# Mutations in a minibinder against a Nocardia EFTu-like protein

The target was the translation elongation factor EFTu-like domain-containing protein from Nocardia.

Target sequence: MTEVNFTVTDVFDIQTRDGLLVAGQLVSGEITAGDVLRNATTGKPVTVLGVEFHSSREPGRFTLIIDRRDHAHIQVGQHLEGPR

Starting binder sequence: GKVKVLEFDFKKNEFTEEEATVSEREKYGDPPPTLKELKEHLKKELKKKPKFLKKVLKEVKKLLKKGKKIISFIYEKAERGGGPSSEHIEIRFN

Structure prediction before any mutation:
Amino acid sequence: MTEVNFTVTDVFDIQTRDGLLVAGQLVSGEITAGDVLRNATTGKPVTVLGVEFHSSREPGRFTLIIDRRDHAHIQVGQHLEGPR
Amino acid sequence: GKVKVLEFDFKKNEFTEEEATVSEREKYGDPPPTLKELKEHLKKELKKKPKFLKKVLKEVKKLLKKGKKIISFIYEKAERGGGPSSEHIEIRFN
């Protein structure tokens, strides 16, 4: 089982969406709705509420829907890792 | 612009169709999945719910026959806090 490594490239707070939109590159592992990742720099938890899927023309590109309460735990350029 | 939103709630086994307004910023993101890719994602996320998968695919194909285009596919399973969210799929069409 490959450990998740996800690099954050953009963060969007769009009022009409349920959560925080966090776009980035999945470097390794798999992410699905319900996962709890951690910020590799701070160790703070980041809850994945959902996943927005994109075309395979940009392999590894994902948009995560993150619990808004975790906004302070996420910055562009940071890495999310886990679970475990 | 206006989009059609097809939402499927796994707990209620319920389909809803709504219209919503989409911001131009959301539309300029990464390219949406093709129908083939959408089917692959649905099969993965709904592997334990084959009757629901069949219903979702039927509704997607109906909208495509009407000339709508897939613009996003979202799978949400649970929320951490006090919100009333339940496991659901949201597919948006333009």

All structures and binding effects described here were predicted by computation, and none was measured.

## D to N at position 30

The first variant changed D to N at position 30, in a binder loop, where the aspartate touched target H54, formed a salt bridge with target R61 and lay near the negative target E58. It ranked about level with the starting design, which remained the baseline. N30 kept only the H54 contact, so losing the salt bridge may have been offset by relief of repulsion.

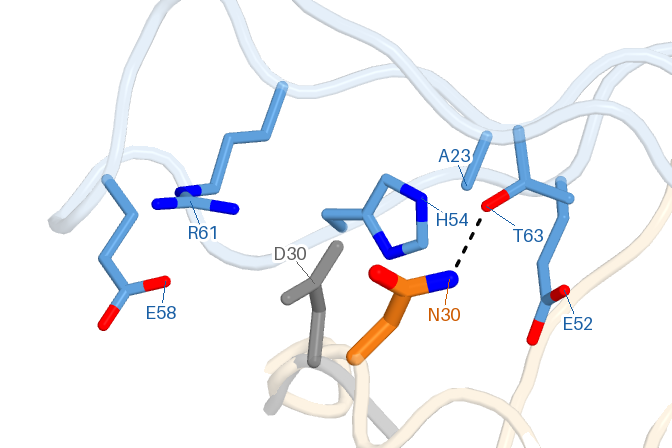
D to N at position 30, with the old side chain in gray, the new in orange, and target residues including H54, E58 and R61 in blue. Each close-up shows one of several predicted models, with close polar atoms joined by dashes; the text counts only contacts that most of the models share.

## E to F at position 37

In the binder's second helix, E to F at position 37 replaced a glutamate that touched target S55 and hydrogen-bonded to target S56. The mutation was predicted to be tolerated, without a gain, and was not kept. F37 lay against target F53, S55 and S56, and binder P31 lost its backbone hydrogen bond to S55. Added packing may have balanced the lost polar bonds.

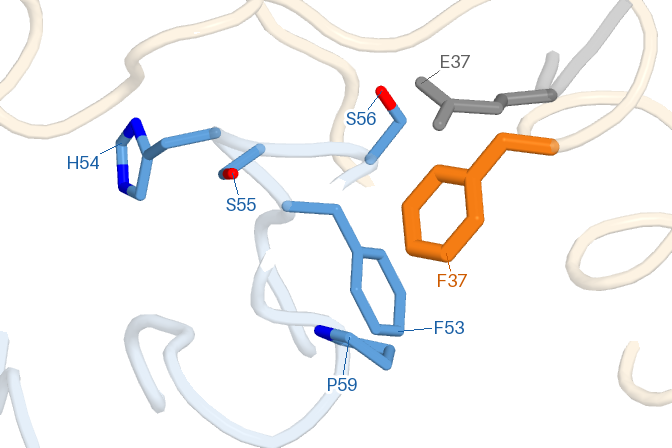
E to F at position 37, beside target F53, S55 and S56.

## E to K at position 79

E to K at position 79 reversed the charge of a binder loop residue with no consistent target contact. Predicted affinity increased, and this variant became the baseline. K79 only grazed target L49, so direct contacts did not explain the gain, although a positive charge may have suited the nearby acidic target residues D67 and D70.

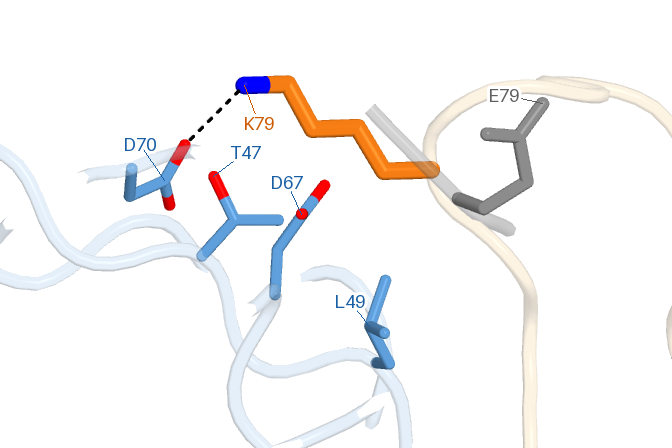
E to K at position 79, with target T47, L49, D67 and D70.

## R to K at position 80

In the same loop, R to K at position 80 replaced an arginine that rested against the similarly charged target R69. Predicted binding was essentially unchanged, and the baseline stood. K80 had no persistent target partner, suggesting that the arginine contributed little overall.

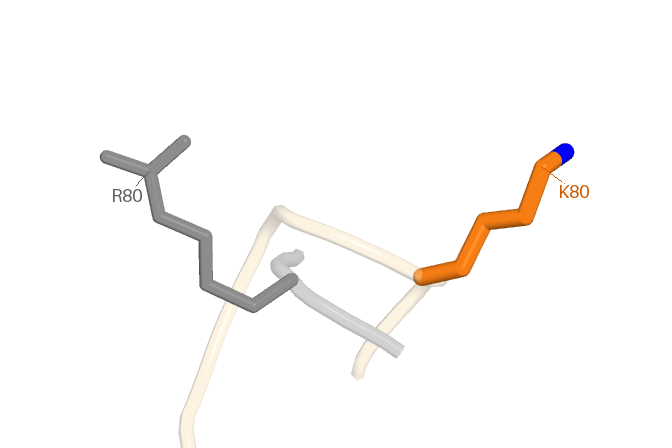
R to K at position 80, with the old binder overlaid on the new pose and no target residue near enough to draw.

## I to T at position 74

I to T at position 74 altered the binder's third strand, which paired with a target strand, at a site touching target E52 and I65. The variant ranked better and was carried forward. T74 kept both contacts, while binder E24 and R25 gained contacts with target F12 and T63, respectively. Threonine probably retained the branching that favors strands while offering E52 a more polar neighbor.

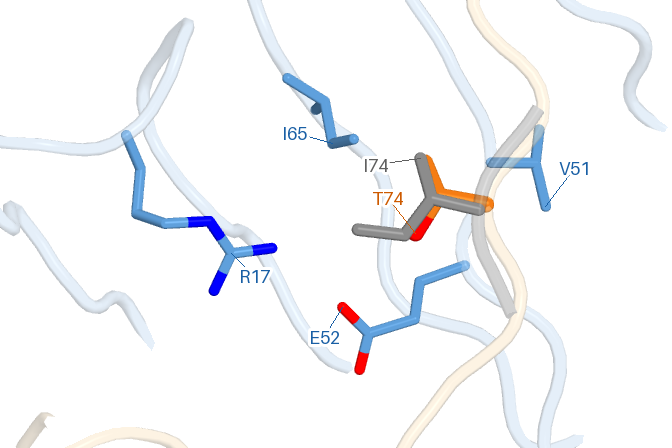
I to T at position 74, near target R17, E52 and I65.

## R to V at position 92

R to V at position 92, in the binder's fourth strand, removed an arginine that lay against target R17 despite their shared charge. A large predicted loss followed, and R92 was retained. V92 made no stable target contact, and binder S23, E24 and R25 lost contacts with target I14 or F12. The long arginine may have provided packing that outweighed the repulsion.

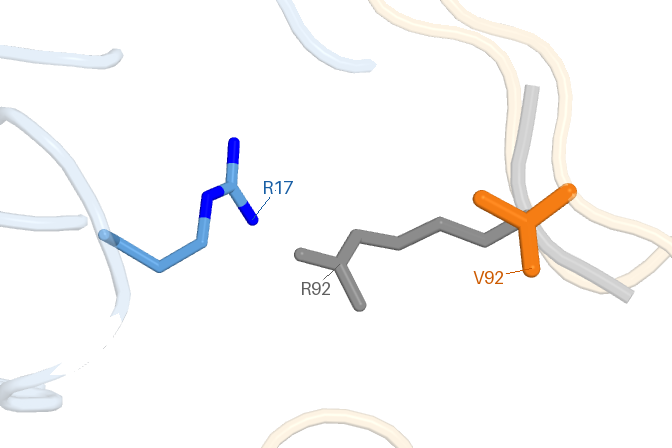
R to V at position 92, with target R17.

## P to M at position 33

P to M at position 33 replaced a binder loop proline that only brushed target F53, H54 and S55. Predicted binding was much stronger, making this the new baseline. M33 settled against F53 and H54. Binder E45 also reached F53, and binder R25 and S72 reached H54, although R25 left target E52 and T63. The flexible, nonpolar methionine likely filled space beside the two rings that proline could not.

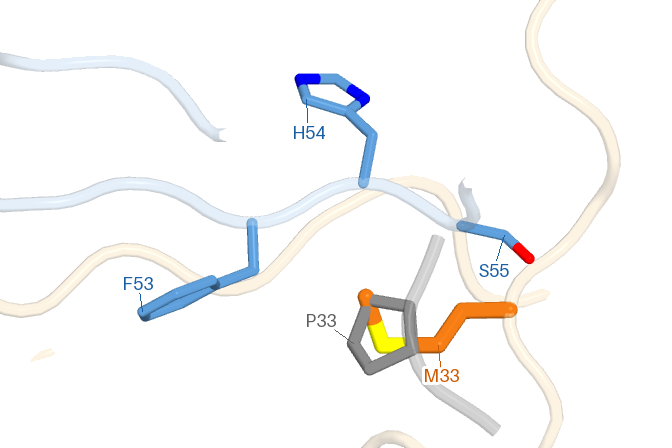
P to M at position 33, beside target F53, H54 and S55.

## T to D at position 74

T to D at position 74 replaced the threonine, which in this baseline hydrogen-bonded to target E52 and touched target I65. The mutation was predicted to be highly damaging and was dropped. D74 formed a salt bridge with target R17, but lost I65 and set a negative charge beside E52. Repulsion and poorer packing probably outweighed the new ion pair.

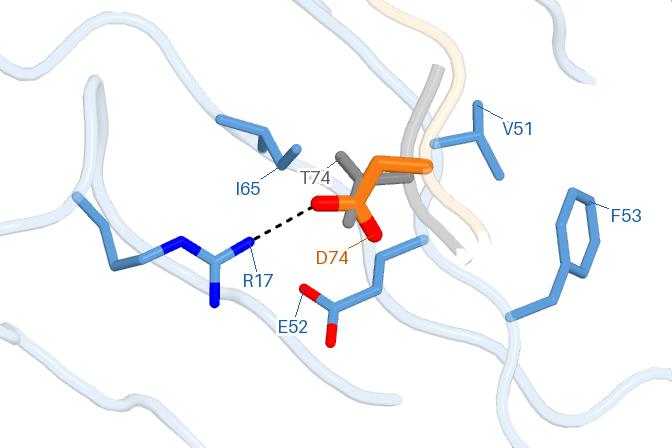
T to D at position 74, with target R17, E52 and I65.

## D to I at position 30

D to I at position 30 put a branched hydrocarbon in place of the aspartate, whose only target contact was now H54. This variant ranked far worse than the baseline and was set aside. I30 had no lasting target contact, and binder Y28 lost its hydrogen bond to target D10. Since asparagine had been tolerated in the starting design, the loop may have favored a small polar residue.

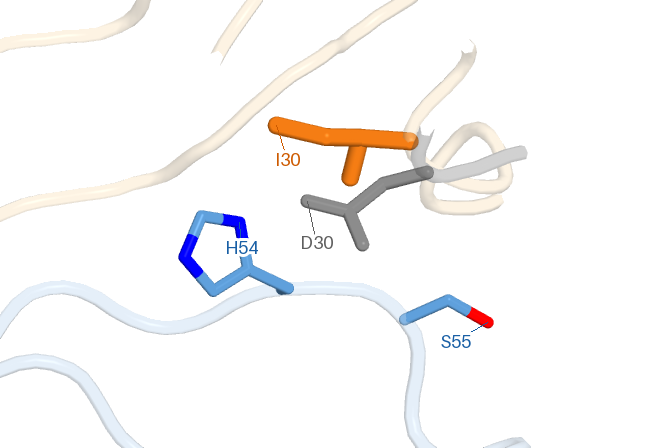
D to I at position 30, near target H54 and S55.

## K to M at position 77

K to M at position 77 removed a charge from the binder's third strand, where the lysine touched target A33 and shared a backbone hydrogen bond with target L49. Predicted affinity decreased sharply, so K77 stayed. M77 preserved the backbone bond but leaned on target G34 and L49 instead of A33. Binder residues 23 to 25 lost contacts with target I14, F12 and L21, suggesting a wider shift in pose.

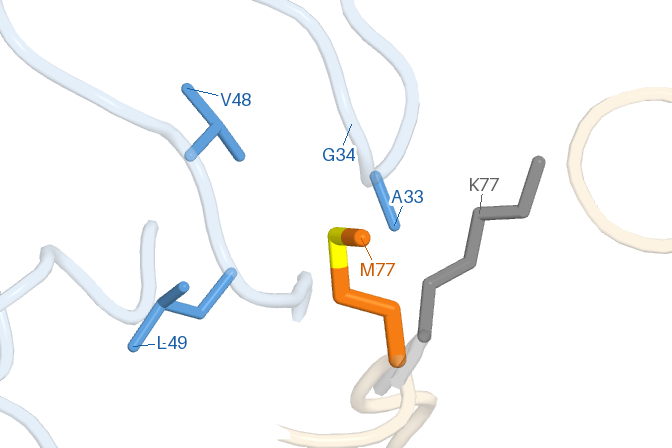
K to M at position 77, with target A33, G34 and L49.

## M to Q at position 33

M to Q at position 33 exchanged the methionine lying against target F53 and H54 for a polar residue of similar length. The result was a large predicted loss, and the baseline was unchanged. Q33 held neither contact, and binder R25 also lost H54. Length alone was apparently insufficient without a nonpolar surface to meet the rings.

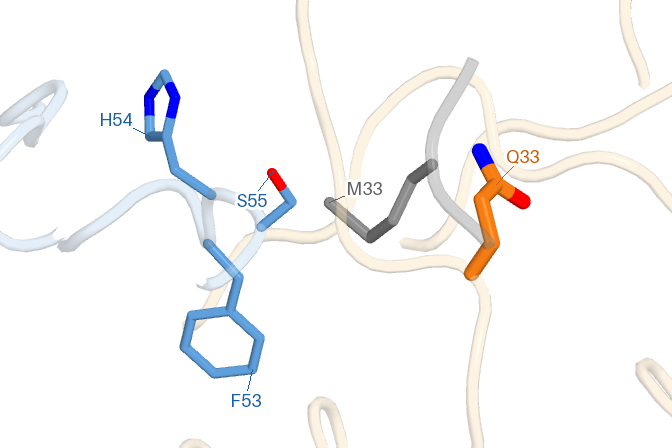
M to Q at position 33, beside target F53, H54 and S55.

## D to L at position 30

D to L at position 30 again replaced the binder aspartate next to target H54. Predicted binding was much weaker, and D30 was kept. L30 still touched H54, but, as with isoleucine, binder E24 lost target F12 and binder Y28 lost its hydrogen bond to target D10. Both hydrophobic residues may have disturbed the placement of the neighboring first helix.

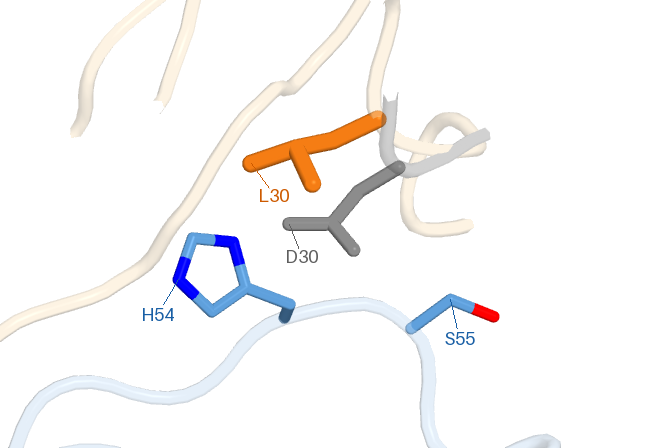
D to L at position 30, near target H54 and S55.

## F to W at position 73

F to W at position 73 enlarged a third-strand binder residue that met target F53 through both packing and a backbone hydrogen bond. The variant ranked worse and was not adopted. W73 kept both interactions, but binder E45 lost its contact with F53. The larger ring may have crowded this site.

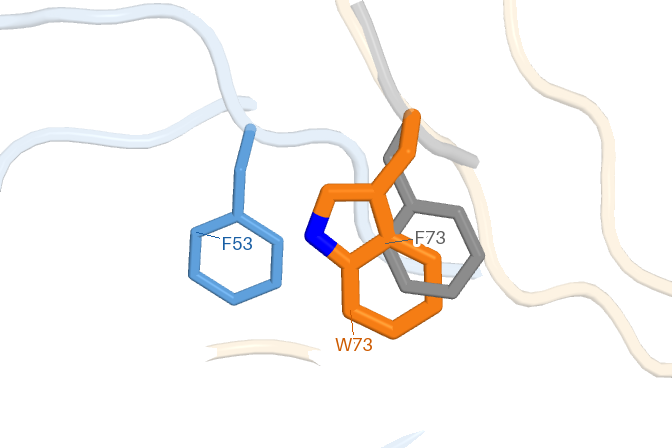
F to W at position 73, with target F53.

## E to V at position 90

In the binder's fourth strand, E to V at position 90 removed a negative charge near target D18. Predicted affinity stayed about the same, as did the baseline. V90 made no regular target contact, while binder E26 gained a salt bridge with target R17. The original repulsion had probably cost little.

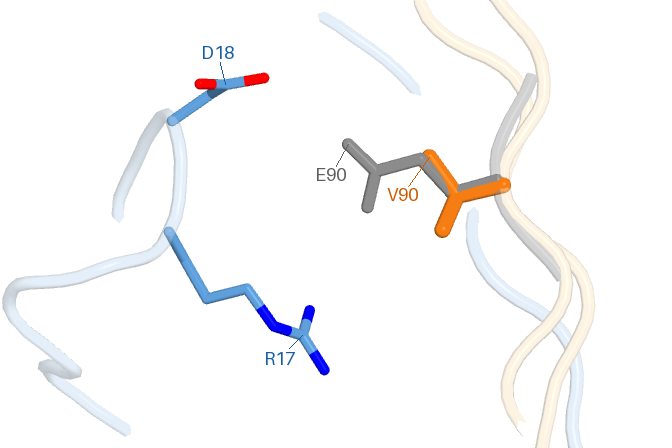
E to V at position 90, near target R17 and D18.

## F to I at position 73

F to I at position 73 substituted an aliphatic side chain for the ring that rested on target F53. The mutation was predicted to be severely damaging and was discarded. I73 retained the backbone bond and contact with F53, but binder D30 and S72 both lost target H54. Together with the tryptophan result, this suggested a preference for the size and flat shape of phenylalanine.

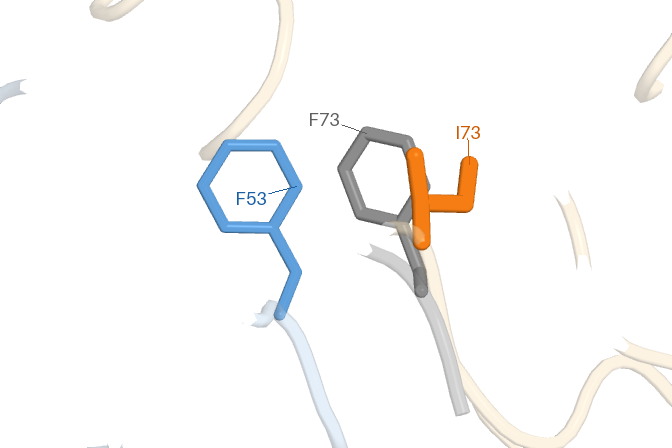
F to I at position 73, with target F53.

## S to T at position 72

S to T at position 72 added a methyl group to a third-strand binder residue touching target E52 and H54. The variant ranked far worse, and S72 remained. T72 contacted only E52, while binder D30 lost H54 and binder R92 lost target R17. There was probably too little room for a branched side chain.

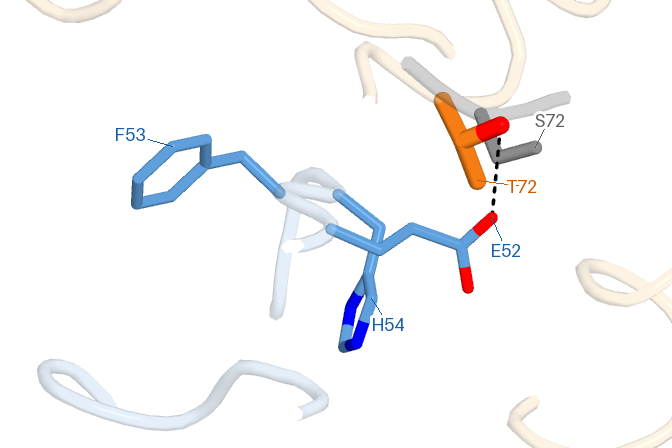
S to T at position 72, beside target E52, F53 and H54.

## Combined mutations and target preferences

The best design carried P to M at position 33, I to T at position 74 and E to K at position 79. It ranked far better than the start, and its interface was predicted with confidence.

Final binder sequence: GKVKVLEFDFKKNEFTEEEATVSEREKYGDPPMTLKELKEHLKKELKKKPKFLKKVLKEVKKLLKKGKKIISFTYEKAKRGGGPSSEHIEIRFN

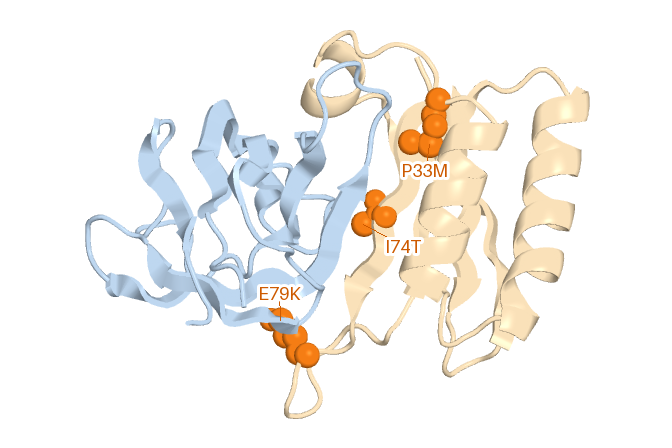
The final complex, with the target in pale blue, the binder in pale orange and the mutated side chains as orange spheres.

The predictions favored a binder whose third strand paired with the target backbone, joining binder positions 73, 75 and 77 to target F53, V51 and L49. Along this strand they preferred a small serine at 72, phenylalanine at 73, a neutral, polar threonine at 74 and lysine at 77. Nonpolar methionine at 33 covered target F53 and H54, with a small polar residue preferred at 30. Arginine was favored over valine at 92, and lysine over glutamate at 79. The binder's first helix met target D10, F12 and L21, and many of the large predicted losses involved some of these contacts.

The predictions argued against hydrophobic residues at binder position 30, proline or glutamine at 33, branching at 72, a larger or aliphatic residue at 73, negative charge at 74 and methionine at 77. Binder positions 37, 80 and 90 each tolerated the one mutation tried.